# Side-chain changes in a nanobody against a TNase-like domain-containing protein

Target, a TNase-like domain-containing protein (possibly one domain of it): MYEYKCDITRVVDGDTVDAEIDLGFDIIFKSRIRLYGIDTPESRTSNKDEKARGKLAAKFLSDSILHADNIVVQTKLDKKGKFGRVLGVIVADDVDLNQALIDNYHAVPYTGQSKTLTAQMHQKNKEKLLELGKYEEVTD

Starting nanobody, numbered sequentially along the chain: EVQLVESGGGLVQAGGSLRLSCAASGSISKPPNMGWYRQAPGKQRVVVASIDLGGTANYSNSVKGRFTISRDNAKNTVYLQMNSLKPEDTAVYYCWLKTLRGEEYWGQGTQVTVSS

Co-folded model of the target and the binder:
């Protein structure tokens, strides 16, 4: 596992960011980072309810990054996936943001399990967000 | 180890205003959510207002337009400005916050009483 200072240039989705990764020796590697081991609701879907929760996840991540003094990416030693993305854990001021998204009901742990199980986990997060008043169901 | 210190409760006449504040102390890391709940006599504790780290606020319908929540991220302090108070706003008001690690903390509560 390698750790690099980085600047997050854009939050693409609740589990995806664009970053400038400092490799040292004045080398900056521009790459998209997929947050390892988690899944967030899709923010680019026609499902209005899922889209709204995806935007909440993205906002949580963006706010956490904006207010952080120091951000590093802990890369997994795996090669880039077929989509040319780095897999990693974003650590902001020594806090694992991948885990923070889970702990705040914006993400679920993801290890490649079925779509059905993943959907059930997201439904439980939705119920928690409703209970906490952080989310209201989207109606037309 | 997080301690929430509330102030600003009391007795006020209908139509009046109060400002609640709650300072978080201890070892916490930029709580993503802070807010206020209230519990009226004989009722369950319900959310009044919440505010996230970026300053986006949410309000219950019963207080929209009358209450304003704000936070000072440098001091980890949350405020509730309560205007146009009504007797139905009478309750114990509880400060709460949620940490990045998902931990929830509650204040001991402060009484707000609105006389008609």
């Amino acid at each position: 596992m390698y750790e690099y200072k980085c600047d997050i240039t854009r939050v693409v989705d609740g589990d995806t960011v664009d970053a400038e990764i400092d490799l040292g020796f004045d080398i900056i590697f521009k790459s998209r980072i997929r947050l390892y081991g988690i899944d967030t609701p899709e923010s680019r879907t026609s499902n209005k309810d899922e889209k709204a929760r995806g935007k909440l996840a993205a906002k949580f991540l963006s706010d956490s990054i904006l207010h952080a003094d120091n951000i590093v990416v802990q890369t997994k030693l795996d090669k880039k996936g077929k989509f040319g993305r780095v897999l990693g854990v974003i650590v902001a001021d020594d806090v694992d943001l991948n885990q923070a998204l889970i702990d705040n009901y914006h993400a679920v742990p993801y290890t490649g399990q079925s779509k059905t199980l993943t959907a059930q986990m997201h439904q439980k997060n939705k119920e928690k967000l409703l209970e906490l008043g952080k989310y209201e169901e989207v109606t037309d | 180890e997080v301690q929430l210190v509330e102030s600003g409760g009391g007795l006020v006449q209908a139509g009046g205003s109060l400002r609640l504040s709650c300072a978080a102390s201890g070892s916490i890391s930029k709580p993503p959510n802070m807010g206020w709940y209230r519990q009226a006599p004989g009722k369950q504790r319900v959310v009044v207002a919440s505010i996230d780290l970026g300053g986006t606020a949410n309000y219950s319908n019963s207080v929209k337009g009358r209450f304003t929540i704000s936070r000072d991220n440098a001091k980890n302090t949350v405020y509730l400005q309560m205007n146009s108070l009504k007797p139905e706003d009478t309750a114990v008001y509880y400060c709460w916050l949620k940490t990045l690690r998902g931990e929830e903390y509650w204040g001991q509560g402060t009484q707000v009483t609105v006389s008609s």

All structures and effects on binding described here are computed predictions, not measurements.

## Arg101→Ser

With Arg101→Ser in CDR3, predicted affinity falls below that of the starting design. The arginine only grazes target Asp94, Val95 and Asp103, and the mutant cannot be placed reliably on the target. A positive charge may suit this acidic neighbourhood, but the contacts do not settle the cause. The starting design remains the incumbent.

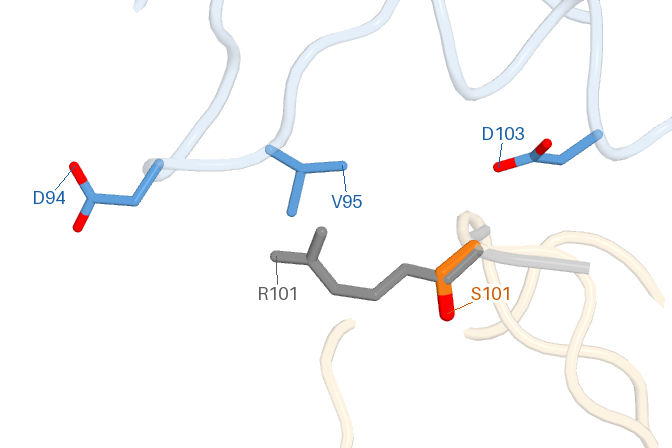
Arg101→Ser, with the old side chain in gray, the new one in orange and target Asp94, Val95 and Asp103 in blue. In every panel, a dashed line is a polar contact in that particular model; a bond that most other predictions lack is treated as absent in the text.

## Pro32→Val

Pro32→Val in CDR1 has a positive predicted effect, and this mutant becomes the incumbent. Both side chains rest against target Phe60, so the differences lie elsewhere. Binder Ser50 gains a hydrogen bond to the backbone of target Gly133, binder Leu100 reaches target Leu97, and binder Arg101 settles against target Val95, while binder Trp96 leaves target Lys134. Removing proline's backbone constraint may let the nanobody seat itself better.

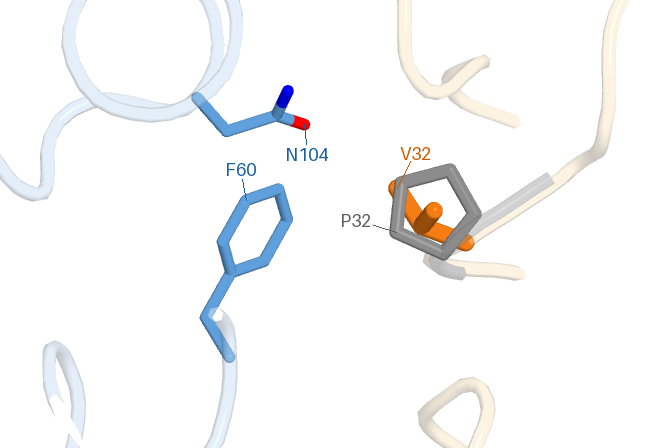
Pro32→Val beside target Phe60 and Asn104.

## Lys98→Met

Lys98→Met in CDR3 raises predicted affinity sharply and is carried forward. The lysine touches target Asn104 and donates a hydrogen bond to the backbone of target Asp103. Methionine gives up that bond but lies against target Asn104, Tyr105 and Leu132. New hydrogen bonds also join binder Tyr37 to the backbone of target Leu132, and the backbone of binder Thr99 to target Asn104. A site lined by tyrosine and leucine probably accepts a flexible nonpolar chain more readily than a charge that must shed water.

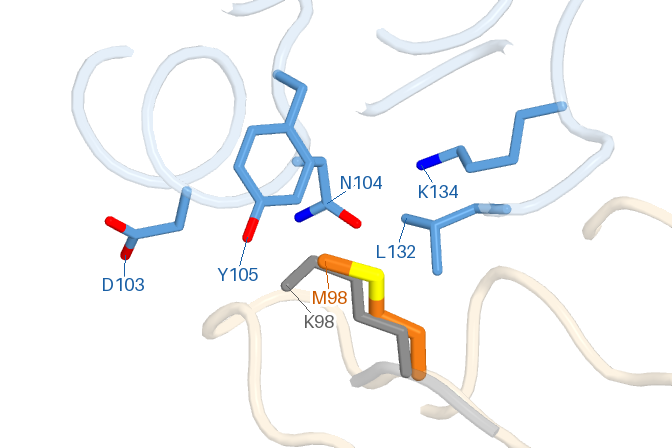
Lys98→Met among target Asp103, Asn104, Tyr105, Leu132 and Lys134.

## Leu100→Phe

The predicted effect of Leu100→Phe in CDR3 is neutral, so the incumbent stands. Leucine sits among target Phe60, Val95, Leu97 and Ala100, with its backbone hydrogen-bonded to target Asn104. Phenylalanine trades target Leu97 for Ser64 and keeps the rest, apparently an even exchange on this hydrophobic patch.

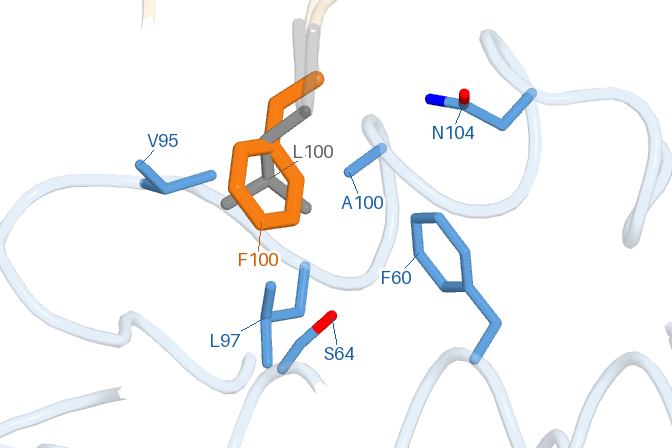
Leu100→Phe with target Phe60, Ser64, Val95, Leu97, Ala100 and Asn104.

## Ser29→Phe, Asn33→Asp and Glu103→Gln

This mutant combines Ser29→Phe and Asn33→Asp in CDR1 with Glu103→Gln in CDR3. Predicted affinity rises, and all three changes enter the incumbent. Where serine has no stable partner, Phe29 leans on target Val95. Asp33 stays against target Lys134, replacing asparagine's hydrogen bond with a salt bridge. Binder position 103 makes no lasting contact in either form, and binder Lys30 gains packing against target Asp93. Added hydrophobic contact and charge pairing are both plausible contributors, but this mutant cannot separate the changes.

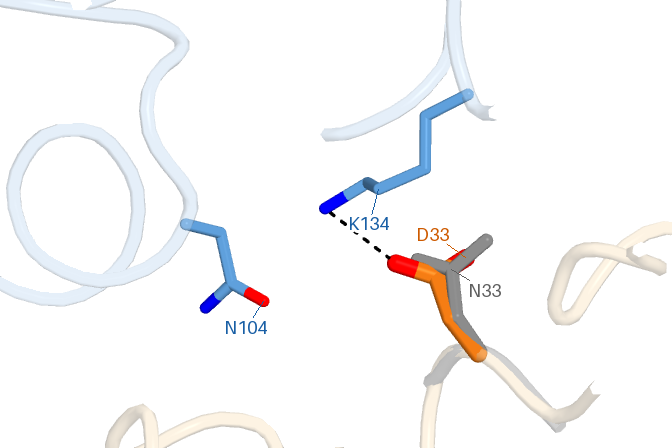
Asn33→Asp near target Asn104 and Lys134.

## Lys30→Arg

Predicted affinity falls with Lys30→Arg in CDR1, and lysine is kept. Both residues form a salt bridge with target Asp93. Arginine adds a hydrogen bond to the backbone of target His67 but lacks lysine's packing against Asp93. Since the charge is unchanged, the broad guanidinium group may simply fit less well.

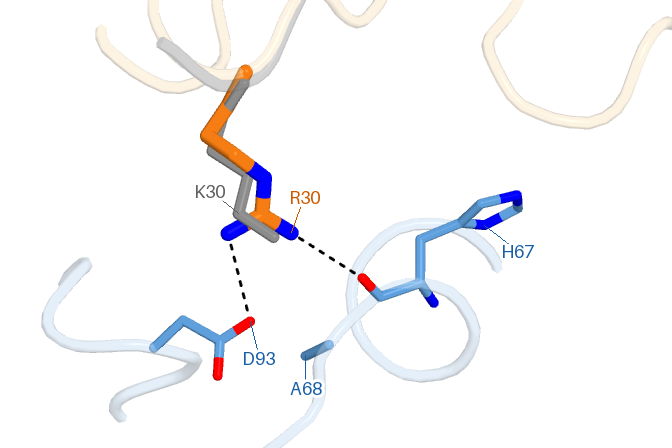
Lys30→Arg beside target His67, Ala68 and Asp93.

## Met98→Pro

Met98→Pro in CDR3 has a strongly negative predicted effect and is dropped. In the incumbent, methionine lies against target Asn104 and Tyr105. Proline holds no target contact, and a new one between binder Trp96 and target Lys134 does not compensate. Proline probably lacks the reach to fill this site, and it may also distort the backbone at the base of the loop.

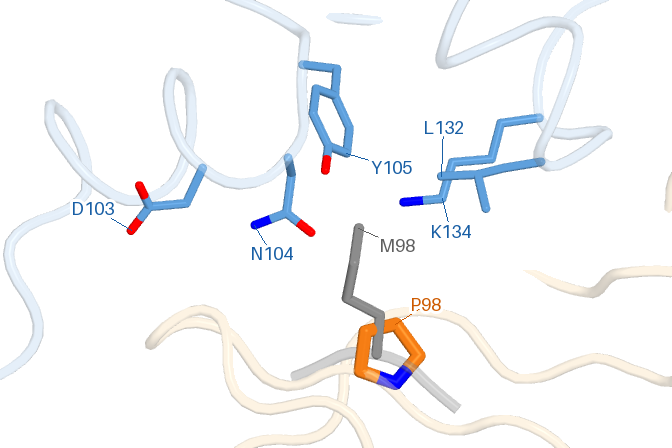
Met98→Pro among target Asp103, Asn104, Tyr105, Leu132 and Lys134.

## Ser50→Asp

With Ser50→Asp in CDR2, predicted affinity falls steeply, leaving the incumbent in place. Serine hydrogen-bonds to the backbone of target Gly133. Aspartate instead presses against target Lys134 and forms a salt bridge with it, while binder Lys30 loses its packing on target Asp93. A carboxylate cannot replace a hydroxyl as a hydrogen-bond donor, and Lys134 already has a partner in binder Asp33. The extra charge may therefore cost more to bury than it returns.

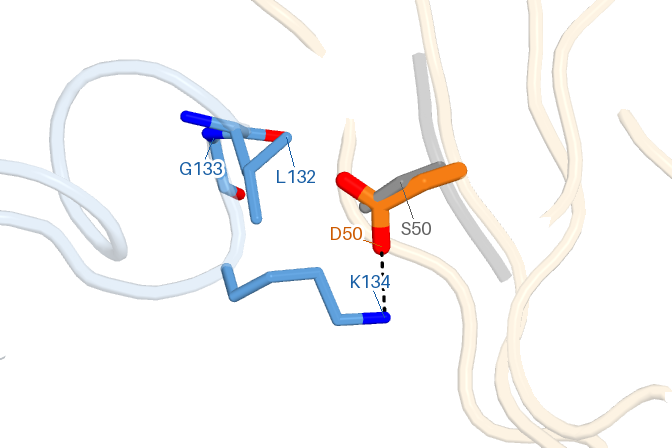
Ser50→Asp next to target Leu132, Gly133 and Lys134.

## Leu100→His

Leu100→His in CDR3 lowers predicted affinity and is not kept. Histidine retains target Phe60, Val95 and Ala100 and the backbone bond to Asn104, loses Leu97, and hydrogen-bonds to Ser64. Elsewhere, binder Met98 gains target Leu132, but binder Ser50 loses its bond to target Gly133 and binder Lys30 its packing on target Asp93. Phenylalanine also gives up Leu97, without penalty, so histidine's polarity or these distant losses are likelier causes.

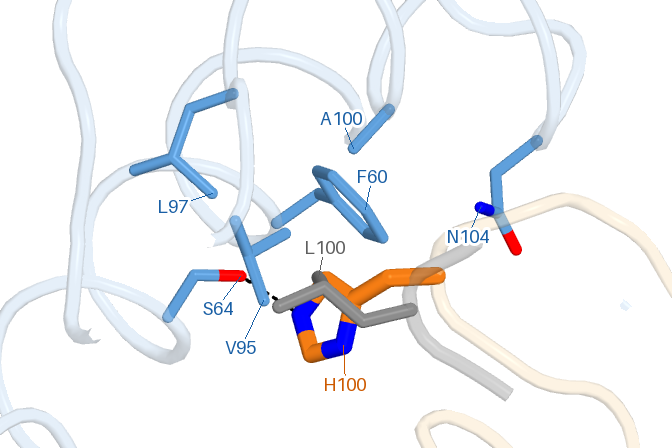
Leu100→His with target Phe60, Ser64, Val95, Leu97, Ala100 and Asn104.

## Phe29→Arg

The predicted effect of Phe29→Arg in CDR1 is negative, and phenylalanine stays. Its ring covers target Val95, whereas arginine finds no stable partner despite the aspartates in that target loop. This suggests that hydrophobic contact here is useful, though it does not show how much of the earlier combined gain comes from Phe29.

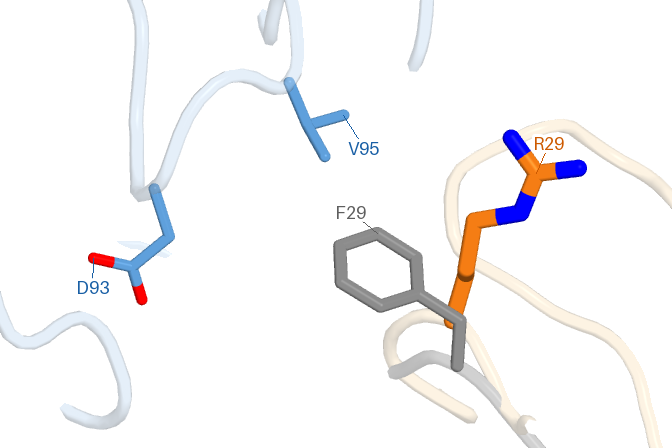
Phe29→Arg near target Asp93 and Val95.

## Gly54→Asn, Thr99→Tyr and Leu100→Phe

This mutant joins Gly54→Asn in CDR2 to Thr99→Tyr and Leu100→Phe in CDR3. Predicted affinity falls sharply, and none is carried forward. In the incumbent, Gly54 only brushes target Lys59 and Asp63, Thr99 skims target Asn104, and Leu100 occupies the hydrophobic patch. The mutant has no dependable bound arrangement to inspect. Because Leu100→Phe alone is neutral in an earlier incumbent, suspicion falls on the added bulk at binder position 54 or 99, or on the combination.

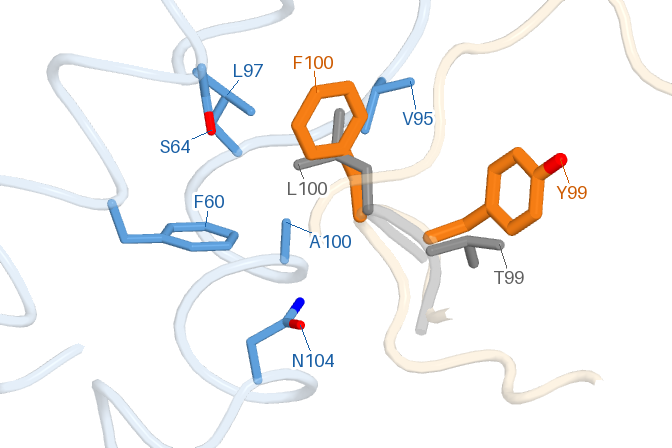
Leu100→Phe and Thr99→Tyr with target Phe60, Ser64, Val95, Leu97, Ala100 and Asn104.

## Leu100→Ile

Leu100→Ile in CDR3 leaves predicted affinity about level, and leucine is retained. Isoleucine keeps target Val95, Ala100 and the backbone bond to Asn104, but no longer reaches Phe60 or Leu97. Binder Lys30 shifts its packing from target Asp93 to Val95, and binder Glu104 gains a salt bridge with target Lys128. These adjustments may offset the smaller footprint.

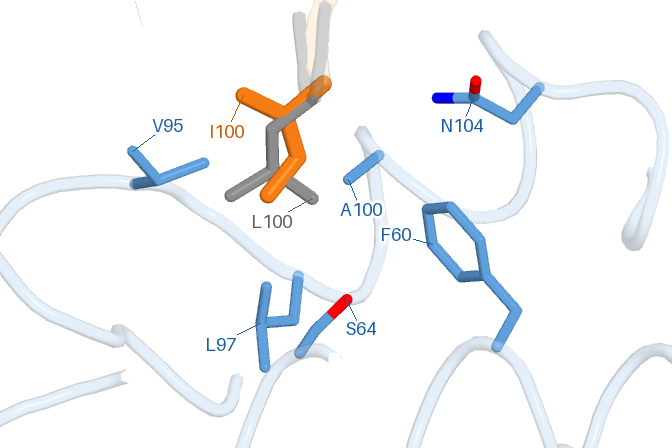
Leu100→Ile with target Phe60, Ser64, Val95, Leu97, Ala100 and Asn104.

## Leu100→Tyr

Predicted affinity hardly moves with Leu100→Tyr in CDR3, so the incumbent holds. Tyrosine makes the same contacts as phenylalanine and adds a hydrogen bond to target Ser64. Binder Lys30 exchanges its salt bridge and packing with target Asp93 for a bond to that residue's backbone and contact with target Val95. Binder Thr56 gains packing on target Lys59, while binder Leu53 leaves target Asp63. Neither tyrosine nor histidine turns a bond to Ser64 into a net gain, and tyrosine's larger nonpolar ring may explain why it fares better.

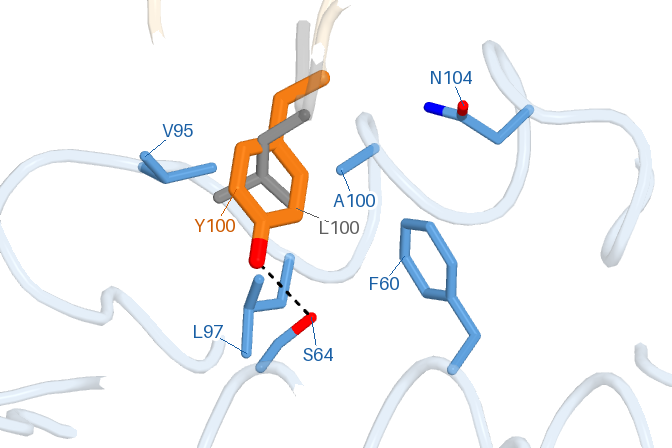
Leu100→Tyr with target Phe60, Ser64, Val95, Leu97, Ala100 and Asn104.

## Gly102→Thr

For Gly102→Thr in CDR3, the predicted effect is strongly negative, and glycine stays. Glycine scarcely meets target Asp103 and Asn104. Threonine does lie against Asp103, but binder Met98 loses target Asn104 and Tyr105, and binder Trp96 loses target Leu132. The branched side chain probably props the loop away from the target, or prevents a backbone shape that glycine allows.

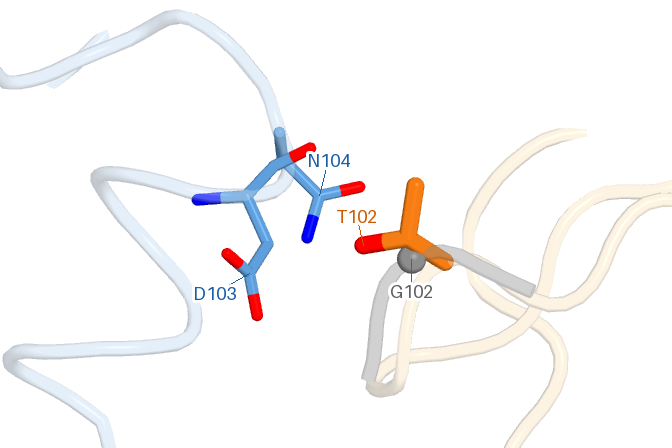
Gly102→Thr beside target Asp103 and Asn104.

## Asp33→Thr

Asp33→Thr in CDR1 has no appreciable predicted effect, and aspartate is kept. Threonine remains against target Lys134 without the salt bridge. That charge pair thus seems dispensable, perhaps because its attraction roughly balances the cost of displacing water.

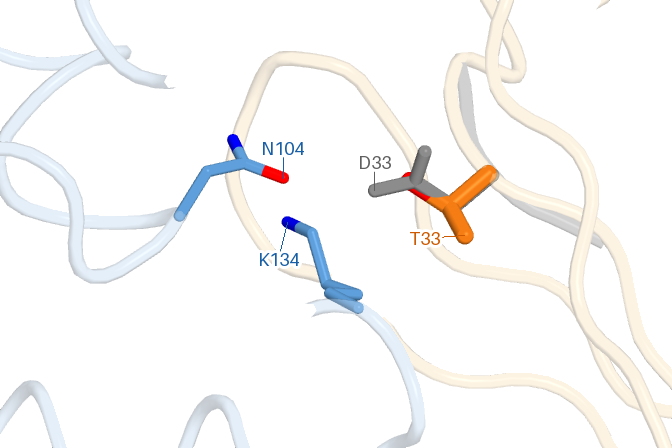
Asp33→Thr near target Asn104 and Lys134.

## The final design and what the predictions favor

The best design carries Ser29→Phe, Pro32→Val, Asn33→Asp, Lys98→Met and Glu103→Gln. Its predicted affinity is far above that of the start, and its interface is modelled with confidence.

Final nanobody: EVQLVESGGGLVQAGGSLRLSCAASGSIFKPVDMGWYRQAPGKQRVVVASIDLGGTANYSNSVKGRFTISRDNAKNTVYLQMNSLKPEDTAVYYCWLMTLRGQEYWGQGTQVTVSS

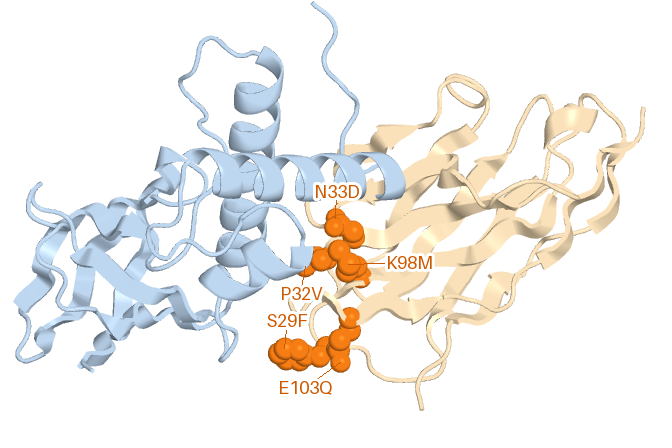
The final complex, with the target in pale blue, the binder in pale orange and side chains that differ from the start as orange spheres.

The predictions favor nonpolar side chains on two target patches. At the patch around target Asn104, Tyr105 and Leu132, binder position 98 does best with long, uncharged methionine, supported by binder Trp96 and framework Tyr37 and Val47. The patch around target Phe60 and Val95 suits binder Phe29, Val32 and a largely hydrophobic residue at 100, where leucine, isoleucine, phenylalanine and tyrosine perform alike.

Among polar contacts, the predictions favor binder Lys30 against target Asp93 and a small, neutral Ser50 at the backbone of target Gly133. Binder position 33 accepts aspartate or threonine against target Lys134. Binder Asp52, Leu53 and Thr56 engage the target helix bearing Lys59, Asp63 and His67, though alternatives there are untested.

On the binder, the predictions argue against lysine or proline at 98, aspartate at 50, histidine at 100, arginine at 29 or 30, and serine in place of Arg101. They favor keeping Gly102 and, less certainly, Gly54 and Thr99. A new salt bridge or hydrogen bond is no assurance of higher predicted affinity when it disturbs contacts already in place.